Design review of a minibinder against a Roseateles DUF3060 protein

The site on this target, a DUF3060 domain-containing protein from Roseateles, posed a problem of grip. Its strands and loops were rich in glycine, serine and alanine, with several acidic residues and few large hydrophobic side chains. A binder at such a surface has little greasy area to bury, and every polar group it covers needs a partner to replace water.

Target sequence: MICTIAIAALPLSVHAQPKGVGAIEVNDKVISISGNGHQRTFPCNGRKLEVMGSDHVVTTTGECSHVDVSGANNTVNTAIQAKGVLEVAGANQKVNWKAAGEIRQEISGSDHRIVRVP

Starting binder, a helical design of 93 residues: DEDDDEEVDRVIKKIAEEVEEEMEEVAKERGGKFSPRVLEEFREFAEQQMTSDSFRRVIREQVKKNPGSLERVIRAFVGFFLKAFERFLDRND

Here is the predicted structure of the unmutated complex.
């Protein structure tokens, strides 16, 4: 199965590794960060924040309606609307979040540090 | 050290195997509506993740820290990749 998902033994430099690599898509509904090692700040403006991959450091201003942090070793500092959603999956995710009201949390995986801040 | 690298490879292979096994079910649940391009794009993303130094480092740390809990680590990453696959299906549908 590795042969189907991963092209074995092909360490190409098409996707550079020393700095942030991978797609970032920002539109009027979503802020989506994929790949590895992006360090970015976005005004969330009620959008969904999706952080997928590894070693990302993402900070938002304003409030997000939904925050999804999936993968490994990501750091996210964000604010979530009341009745919004926080999803965290994978390993070693660090999420500092604030909200003016209650949110729904869906957390799976291991070794996360998820902290509500004032 | 070589034993850790062998275990890391085994864990990554297991993740890849389980993702591939479950991708068919995810696609069926969504009506099977996707182009071959979507599948190719996801597989490129997954390969890039699984061969990256960052991903291997996280797995290596988990192997050293939680040798008795690797099943939980594997399931967490399978969950990550399947969620990513759903997002690829959504973006291209």
């Amino acid at each position: 199965m590795i042969c189907t998902i991963a092209i074995a033994a092909l360490p190409l430099s098409v996707h550079a590794q020393p700095k942030g690599v991978g797609a970032i898509e920002v539109n009027d509904k979503v802020i989506s960060i994929s790949g590895n090692g992006h360090q970015r700040t976005f005004p969330c403006n009620g959008r969904k924040l999706e952080v997928m991959g590894s070693d990302h450091v993402v900070t938002t201003t304003g409030e997000c309606s939904h925050v999804d942090v999936s993968g490994a070793n990501n750091t996210v500092n964000t604010a979530i609307q009341a009745k919004g959603v926080l999803e965290v999956a994978g390993a070693n995710q660090k999420v500092n979040w604030k909200a003016a009201g209650e949110i729904r949390q869906e957390i799976s995986g291991s070794d996360h540090r998820i902290v509500r801040v004032p | 050290d070589e034993d850790d690298d062998e275990e890391v490879d085994r864990v990554i292979k297991k993740i890849a195997e389980e993702v591939e096994e479950e991708m068919e079910e995810v696609a069926k649940e969504r009506g099977g509506k996707f182009s071959p391009r979507v599948l190719e794009e996801f597989r490129e993303f997954a390969e890039q993740q699984m061969t990256s130094d960052s991903f291997r480092r996280v797995i290596r740390e988990q192997v050293k820290k939680n040798p008795g809990s690797l099943e939980r680590v594997i399931r967490a990453f399978v969950g990550f990749f399947l969620k990513a696959f759903e997002r690829f299906l959504d973006r291209n549908d």

Every structure and outcome described here was computed, and none was measured. Mutations always refer to the binder, and each trial was built on and compared with the incumbent, the best design up to that point.

Trial 1. Glu20Arg/Lys83Glu was predicted to impair binding. In the starting binder, Lys83 on helix 4 formed salt bridges with target Asp68 and Glu87, while Glu20 on helix 1 touched target Thr4. The variant could not be placed reliably. A carboxylate facing those acids would probably be repelled, although the change at position 20 was not tested separately.

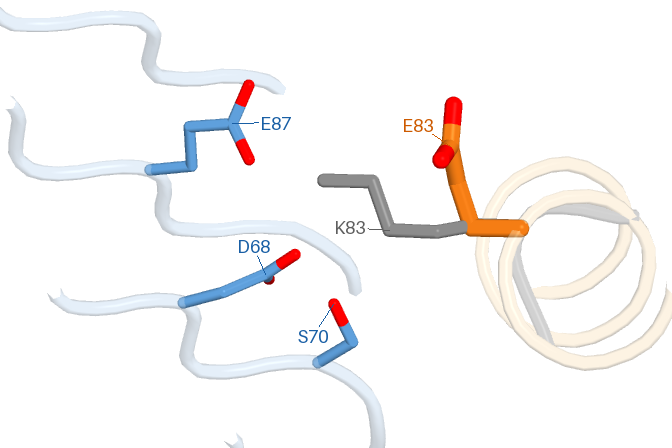
Lys83Glu near target Asp68, Ser70 and Glu87, overlaid on the earlier pose, with the old side chain gray, the new one orange and target residues blue. Throughout, dashed lines are the polar contacts of just the one model drawn; some don't hold up in repeat predictions, and the text doesn't count them.

Trial 2. Lys13Ile/Gln48Glu/Lys83Phe/Arg91Leu underperformed in silico. Binder Gln48 had hydrogen-bonded to target Asn36, binder Arg91 had paired with target Glu25, and binder Lys13 had no steady partner. No dependable pose emerged. Since phenylalanine cannot form salt bridges, the loss of charge at position 83 was again a plausible contributor.

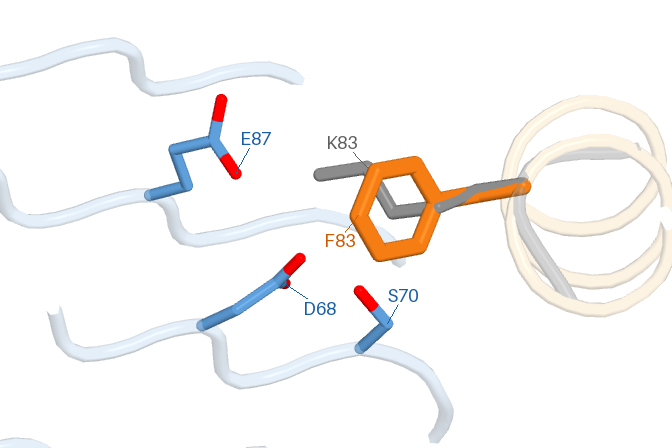
Lys83Phe overlaid on the earlier pose, beside target Asp68, Ser70 and Glu87.

Trial 3. Glu47Lys/Met50Lys/Arg57Leu/Arg91Glu gave a poorer predicted binder. The mutations removed the arginine that paired with target Asp55 and put a like charge opposite target Glu25. Binder Glu47 had rested against target Ala6, whereas Met50 made no lasting contact. Poorer charge matching was a reasonable explanation, but the modelled arrangement was too uncertain to confirm it.

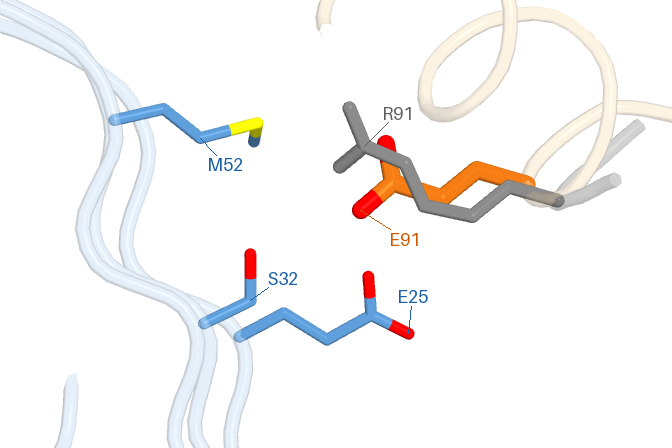
Arg91Glu with target Glu25, Ser32 and Met52.

Trial 4. Lys13Glu/Arg72Gln/Phe80His/Arg91Asn brought a predicted loss, leaving the starting design as the incumbent. Binder Phe80 had covered target Met52, Ser70 and Gly71, while binder positions 13 and 72 had no regular contacts. The variant found no clear placement. A more polar ring at 80, the lost charge at 91 or the more negative binder overall could each have contributed.

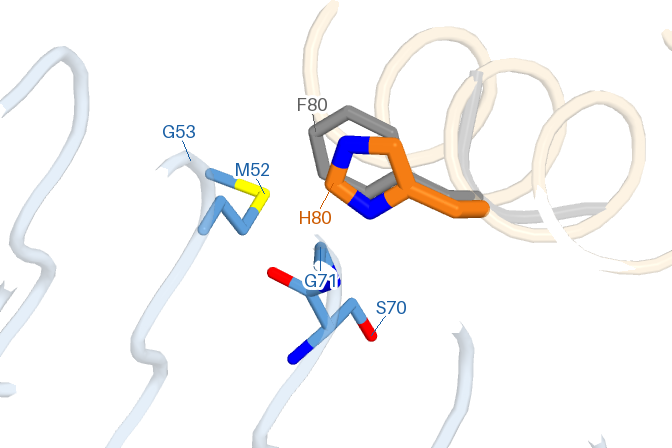
Phe80His overlaid on the earlier pose, near target Met52, Gly53, Ser70 and Gly71.

Trial 5. Asp5Glu/Val58Thr/Arg87Asn produced a large predicted gain and became the incumbent. Binder Arg87 had formed salt bridges with target Glu50 and Asp68, but sat close to the positive target Lys48. Neutral asparagine, which both donates and accepts hydrogen bonds, bonded to target Lys48 and Asp68 and lay against Glu50 and Met52. On helix 3, Thr58 kept valine's contact with target Ala72 and added a hydrogen bond to target Asn73. Binder Glu5 stayed out of the interface, while elsewhere binder Ala76 reached target Gly109 and binder Arg91 paired with target Glu50. Relief of repulsion and new hydrogen bonding probably helped, in unknown proportions.

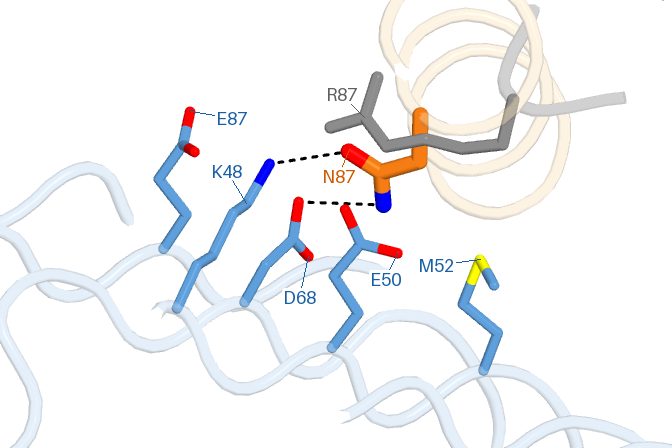
Arg87Asn among target Lys48, Glu50, Met52, Asp68 and Glu87.

Trial 6. Gln49His/Thr51Trp/Ala76Trp/Phe80Trp was predicted to destabilize the complex severely. On helix 2, Gln49 had hydrogen-bonded to the target's Gly35 backbone, Asn36 and Ser54, while nearby binder Thr51 had no steady contact. Binder Ala76 and Phe80 had lain against glycine-rich stretches of the target. No credible pose remained, perhaps because the tryptophans were too bulky or histidine could not reproduce glutamine's bonds.

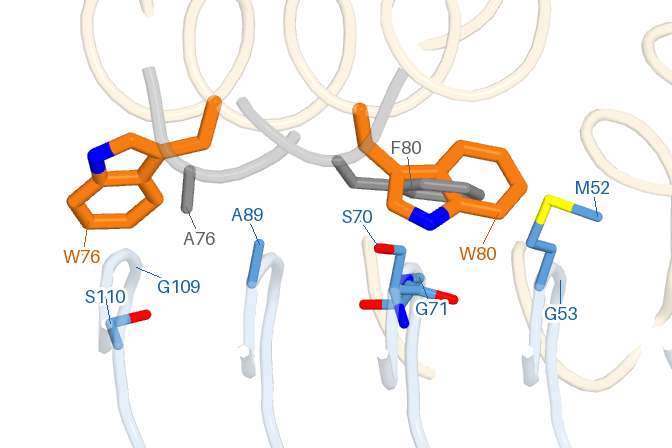
Phe80Trp and Ala76Trp with target Met52, Gly53, Ser70, Gly71, Ala89, Gly109 and Ser110.

Trial 7. Asp53Tyr/Phe55Leu/Ala76Ser/Ala84Asn was a far poorer predicted binder. Besides the contact of binder Ala76 with target Gly109, little had been at stake: binder Phe55 grazed target Ser54, binder Ala84 grazed target Met52, and binder Asp53 had no partner. Polar groups at 76 and 84 may have been costly to bury, but with the pose unresolved, these light contacts did not explain so large a loss.

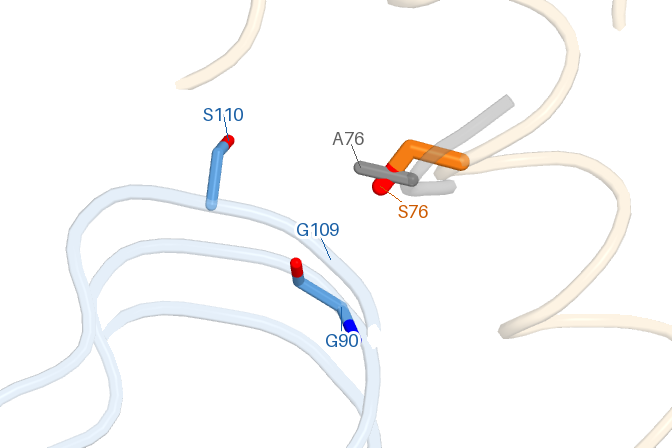
Ala76Ser beside target Gly90, Gly109 and Ser110.

Trial 8. Asp9His/Ser54Asn led to a large predicted loss. Binder Ser54, on helix 3, had hydrogen-bonded to target Asp55, whereas Asp9 on helix 1 made no steady contact. Position 54 was therefore the likelier cause, though the variant had no trustworthy pose to show why.

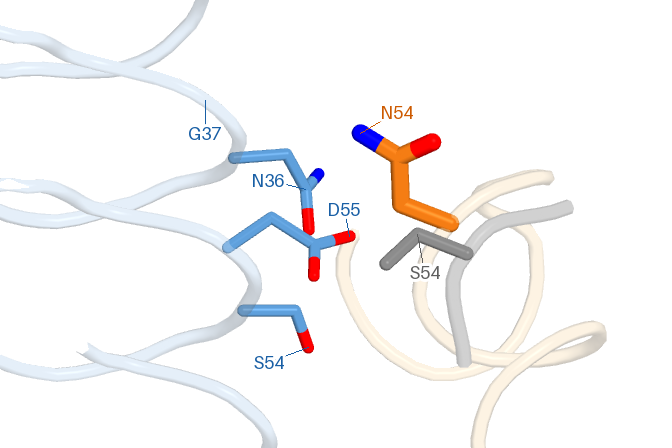
Binder Ser54Asn with target Asn36, Gly37, Ser54 and Asp55.

Trial 9. Asp53Leu/Gly79Tyr/Asn87Trp/Arg91Gln underperformed badly in silico. Tryptophan was unlikely to match the bonds from binder Asn87 to target Lys48 and Asp68, and glutamine could not keep the salt bridges from position 91 to target Glu25 and Glu50. Binder Gly79 had only brushed target Ala89, and position 53 had been free. The placement became uncertain, with crowding at 87 one possible reason.

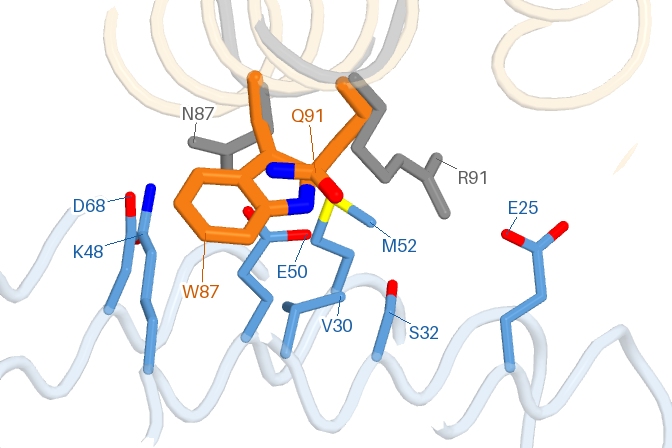
Asn87Trp and Arg91Gln overlaid on the earlier pose, with target Glu25, Val30, Ser32, Lys48, Glu50, Met52 and Asp68.

Trial 10. Gln62His/Phe77Tyr was predicted to impair binding sharply. Binder Gln62 had hydrogen-bonded to target Ser110 and Asp111, and binder Phe77 had rested on target Ala72 and Ala91. The variant settled into no reliable arrangement. Histidine may have lacked glutamine's flexible reach, or the tyrosine hydroxyl may have gone unpaired against the alanines.

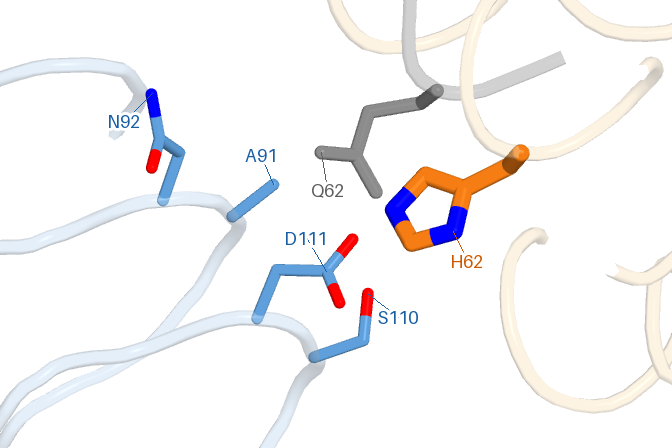
Gln62His near target Ala91, Asn92, Ser110 and Asp111.

Trial 11. Ala76Ile/Phe80Ala outperformed the incumbent in silico and replaced it. Ile76 extended the contact with target Gly109 to Gly90. One helical turn away, Ala80 met target Ala89, whereas phenylalanine had covered target Gly53, Ser70 and Gly71. Binder Ala84 now also rested on target Met52. Redistributing bulk may have seated helix 4 better, although neither mutation was tested alone. The gain came despite lost contacts, including the salt bridge from binder Arg57 to target Asp55, which suggested that this pair was dispensable.

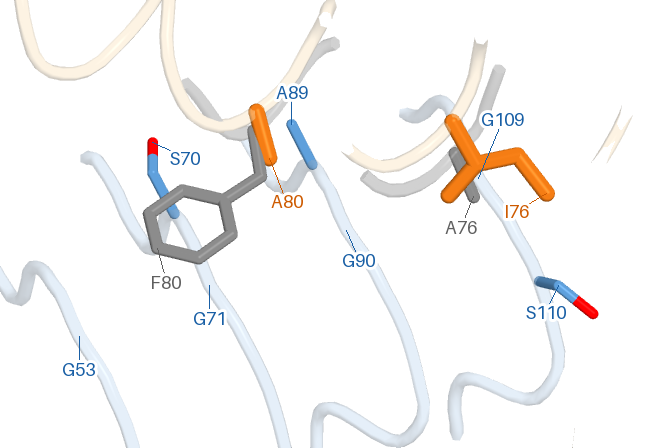
Phe80Ala and Ala76Ile with target Gly53, Ser70, Gly71, Ala89, Gly90, Gly109 and Ser110.

Trial 12. Phe45Tyr/Gln62Pro/Lys65Glu/Phe77Tyr caused a steep predicted loss. Phe45 on helix 2 had lain across target Ser34, Gly35, Met52 and Gly53, binder Phe77 had touched target Ala91, and binder Gln62 and Lys65 had engaged target Asp111. No convincing pose survived, and the suspects were many: proline could distort helix 3, glutamate could repel the target aspartate, and both rings gained a hydroxyl.

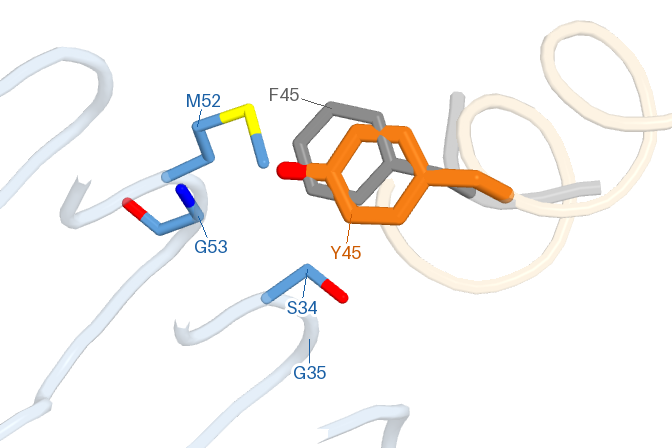
Phe45Tyr with target Ser34, Gly35, Met52 and Gly53.

Trial 13. Phe45Leu/Ser54Asn made a much poorer predicted binder. Leu45 held none of phenylalanine's contacts. Binder Gln48 also lost its bond to target Asn36, and binder Asn87 and Phe88 lost touch with target Met52. Asn54 still hydrogen-bonded to target Asp55, so the contacts pointed to the missing ring. However, Ser54Asn had also been part of the large loss in trial 8 and could not be cleared.

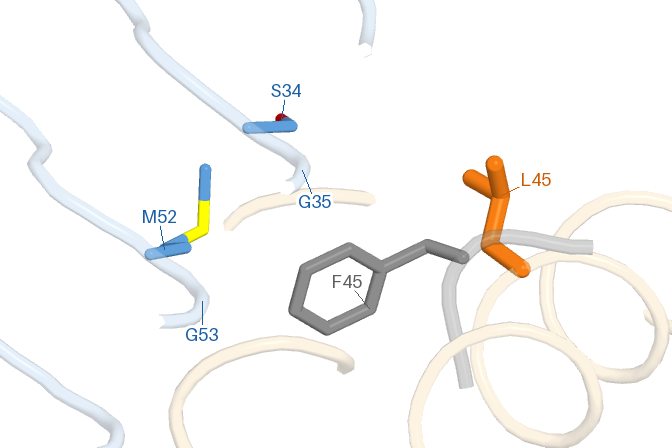
Phe45Leu with target Ser34, Gly35, Met52 and Gly53.

Trial 14. Phe45Gln/Lys65Arg/Arg72Pro/Ile76Tyr was predicted to destabilize the complex greatly. The ring at 45 was again removed, and tyrosine replaced the isoleucine fitted against target Gly90 and Gly109. Binder Arg72 had only skimmed target Gly109 and Ser110, but proline there could disrupt helix 4. Arginine at 65 at least preserved the charge facing target Asp111. The pose was indeterminate, and these effects could not be separated.

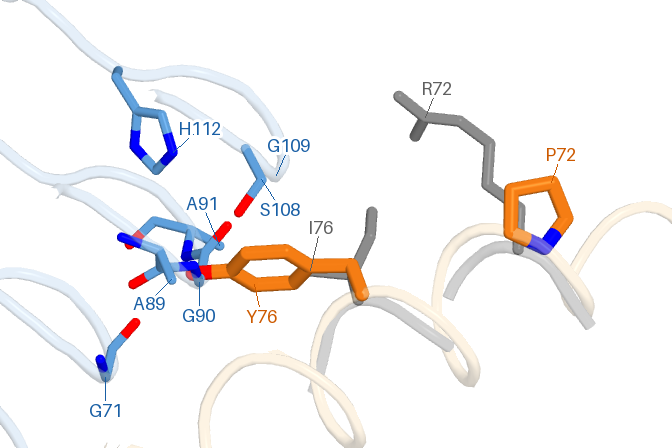
Ile76Tyr and Arg72Pro overlaid on the earlier pose, near target Gly71, Ala89, Gly90, Ala91, Ser108, Gly109 and His112.

Trial 15. Gly79His/Ala84Met/Glu86Lys/Arg91Leu was predicted to improve binding and was carried forward. All the mutations lay on helix 4. His79 made a new hydrogen bond to target Ser108, and the longer Met84 reached target Ser70 as well as Met52. Leu91 traded the salt bridge with target Glu25 for simple contact with it, while binder Lys86 had no steady partner. Broader coverage of the target's strands may explain the gain. Arg91Leu had also appeared in trial 2, showing that a mutation from a losing set can belong in a better design.

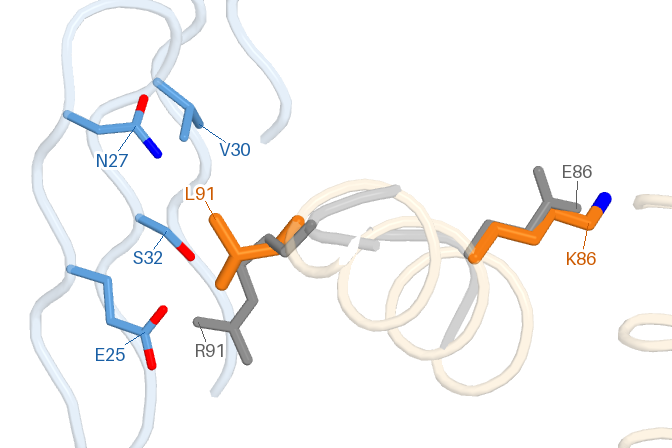
Arg91Leu and Glu86Lys, with the old binder overlaid on the new pose and target Glu25, Asn27, Val30 and Ser32 drawn.

Trial 16. Lys13Phe/Val19Ile/Glu47Asn/Thr51Val left predicted binding essentially unchanged, and the incumbent stayed. None of these positions on helices 1 and 2 held a steady target contact before or after mutation, which probably explained their tolerance.

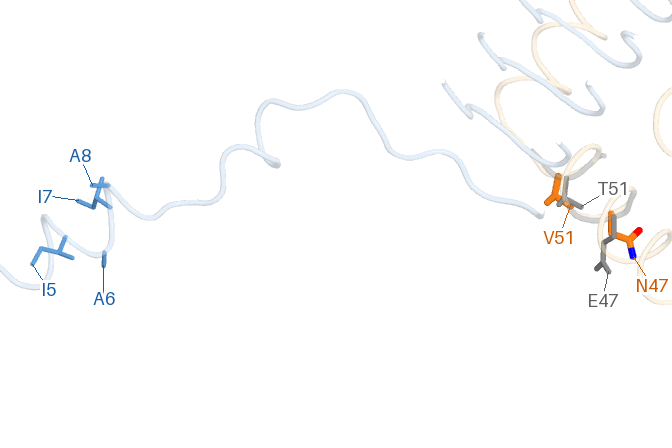
Glu47Asn and Thr51Val with target Ile5, Ala6, Ile7 and Ala8.

Trial 17. Val19Ile/Glu40Met was neutral in silico and was not kept. Binder Val19 had touched target Ile5 in the starting design, but neither mutated position engaged the target consistently in the incumbent or the variant.

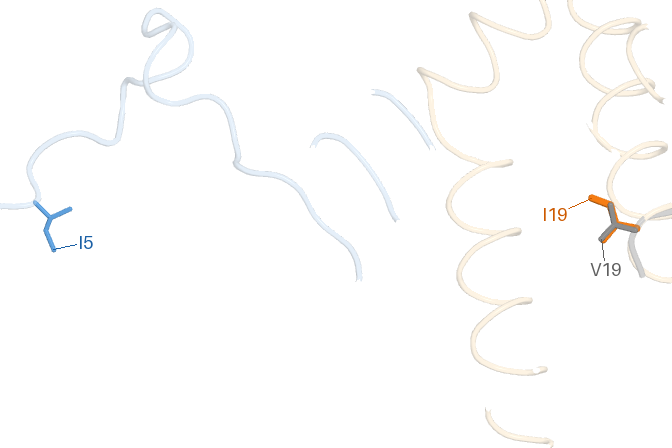
Val19Ile with target Ile5.

The best design was that of trial 15, a far better predicted binder than the start, with a confidently modelled interface. It carried Asp5Glu/Val58Thr/Ala76Ile/Gly79His/Phe80Ala/Ala84Met/Glu86Lys/Arg87Asn/Arg91Leu.

Final sequence: DEDDEEEVDRVIKKIAEEVEEEMEEVAKERGGKFSPRVLEEFREFAEQQMTSDSFRRTIREQVKKNPGSLERVIRIFVHAFLKMFKNFLDLND

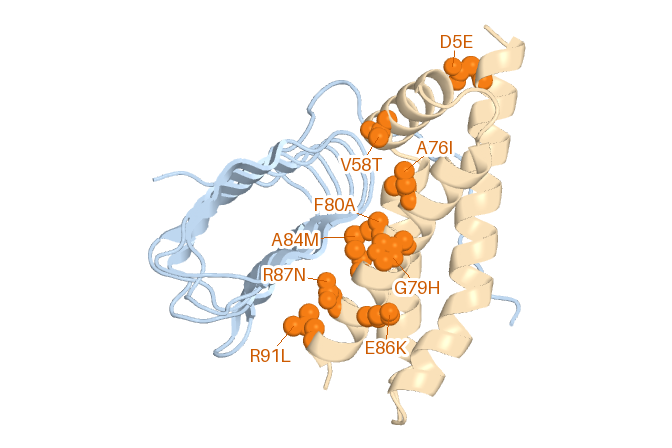
The whole final complex, with the target pale blue, the binder pale orange and side chains that differ from the start as orange spheres.

The predictions favored nonpolar side chains sized to fit the target's small residues and its Met52. Binder Phe45, Met84 and Phe88 gathered around that methionine, while binder Ile76, Phe77 and Ala80 covered target Ala89, Gly90, Ala91 and Gly109. Around these contacts, they favored hydrogen-bonding side chains: binder Gln48 and Gln49 for target Asn36, binder Ser54 for target Asp55, binder Thr58 for target Asn73, binder Gln62 for target Ser110 and Asp111, and binder His79 for target Ser108. Positive charge suited binder position 65, facing target Asp111, and position 83, facing target Asp68 and Glu87. Where target Lys48 lay among the acids, the favored designs had a neutral asparagine at binder position 87, and position 91 did not require a charge.

The predictions disfavored variants that replaced binder Phe45 or Lys83, set acids opposite target acids, or put proline in the contacting helices. The same held for large aromatics at 76 or 87, histidine or tryptophan at 80, tyrosine at 77 and asparagine at 54. Because every mutation came with others, these preferences remain inferences from combinations.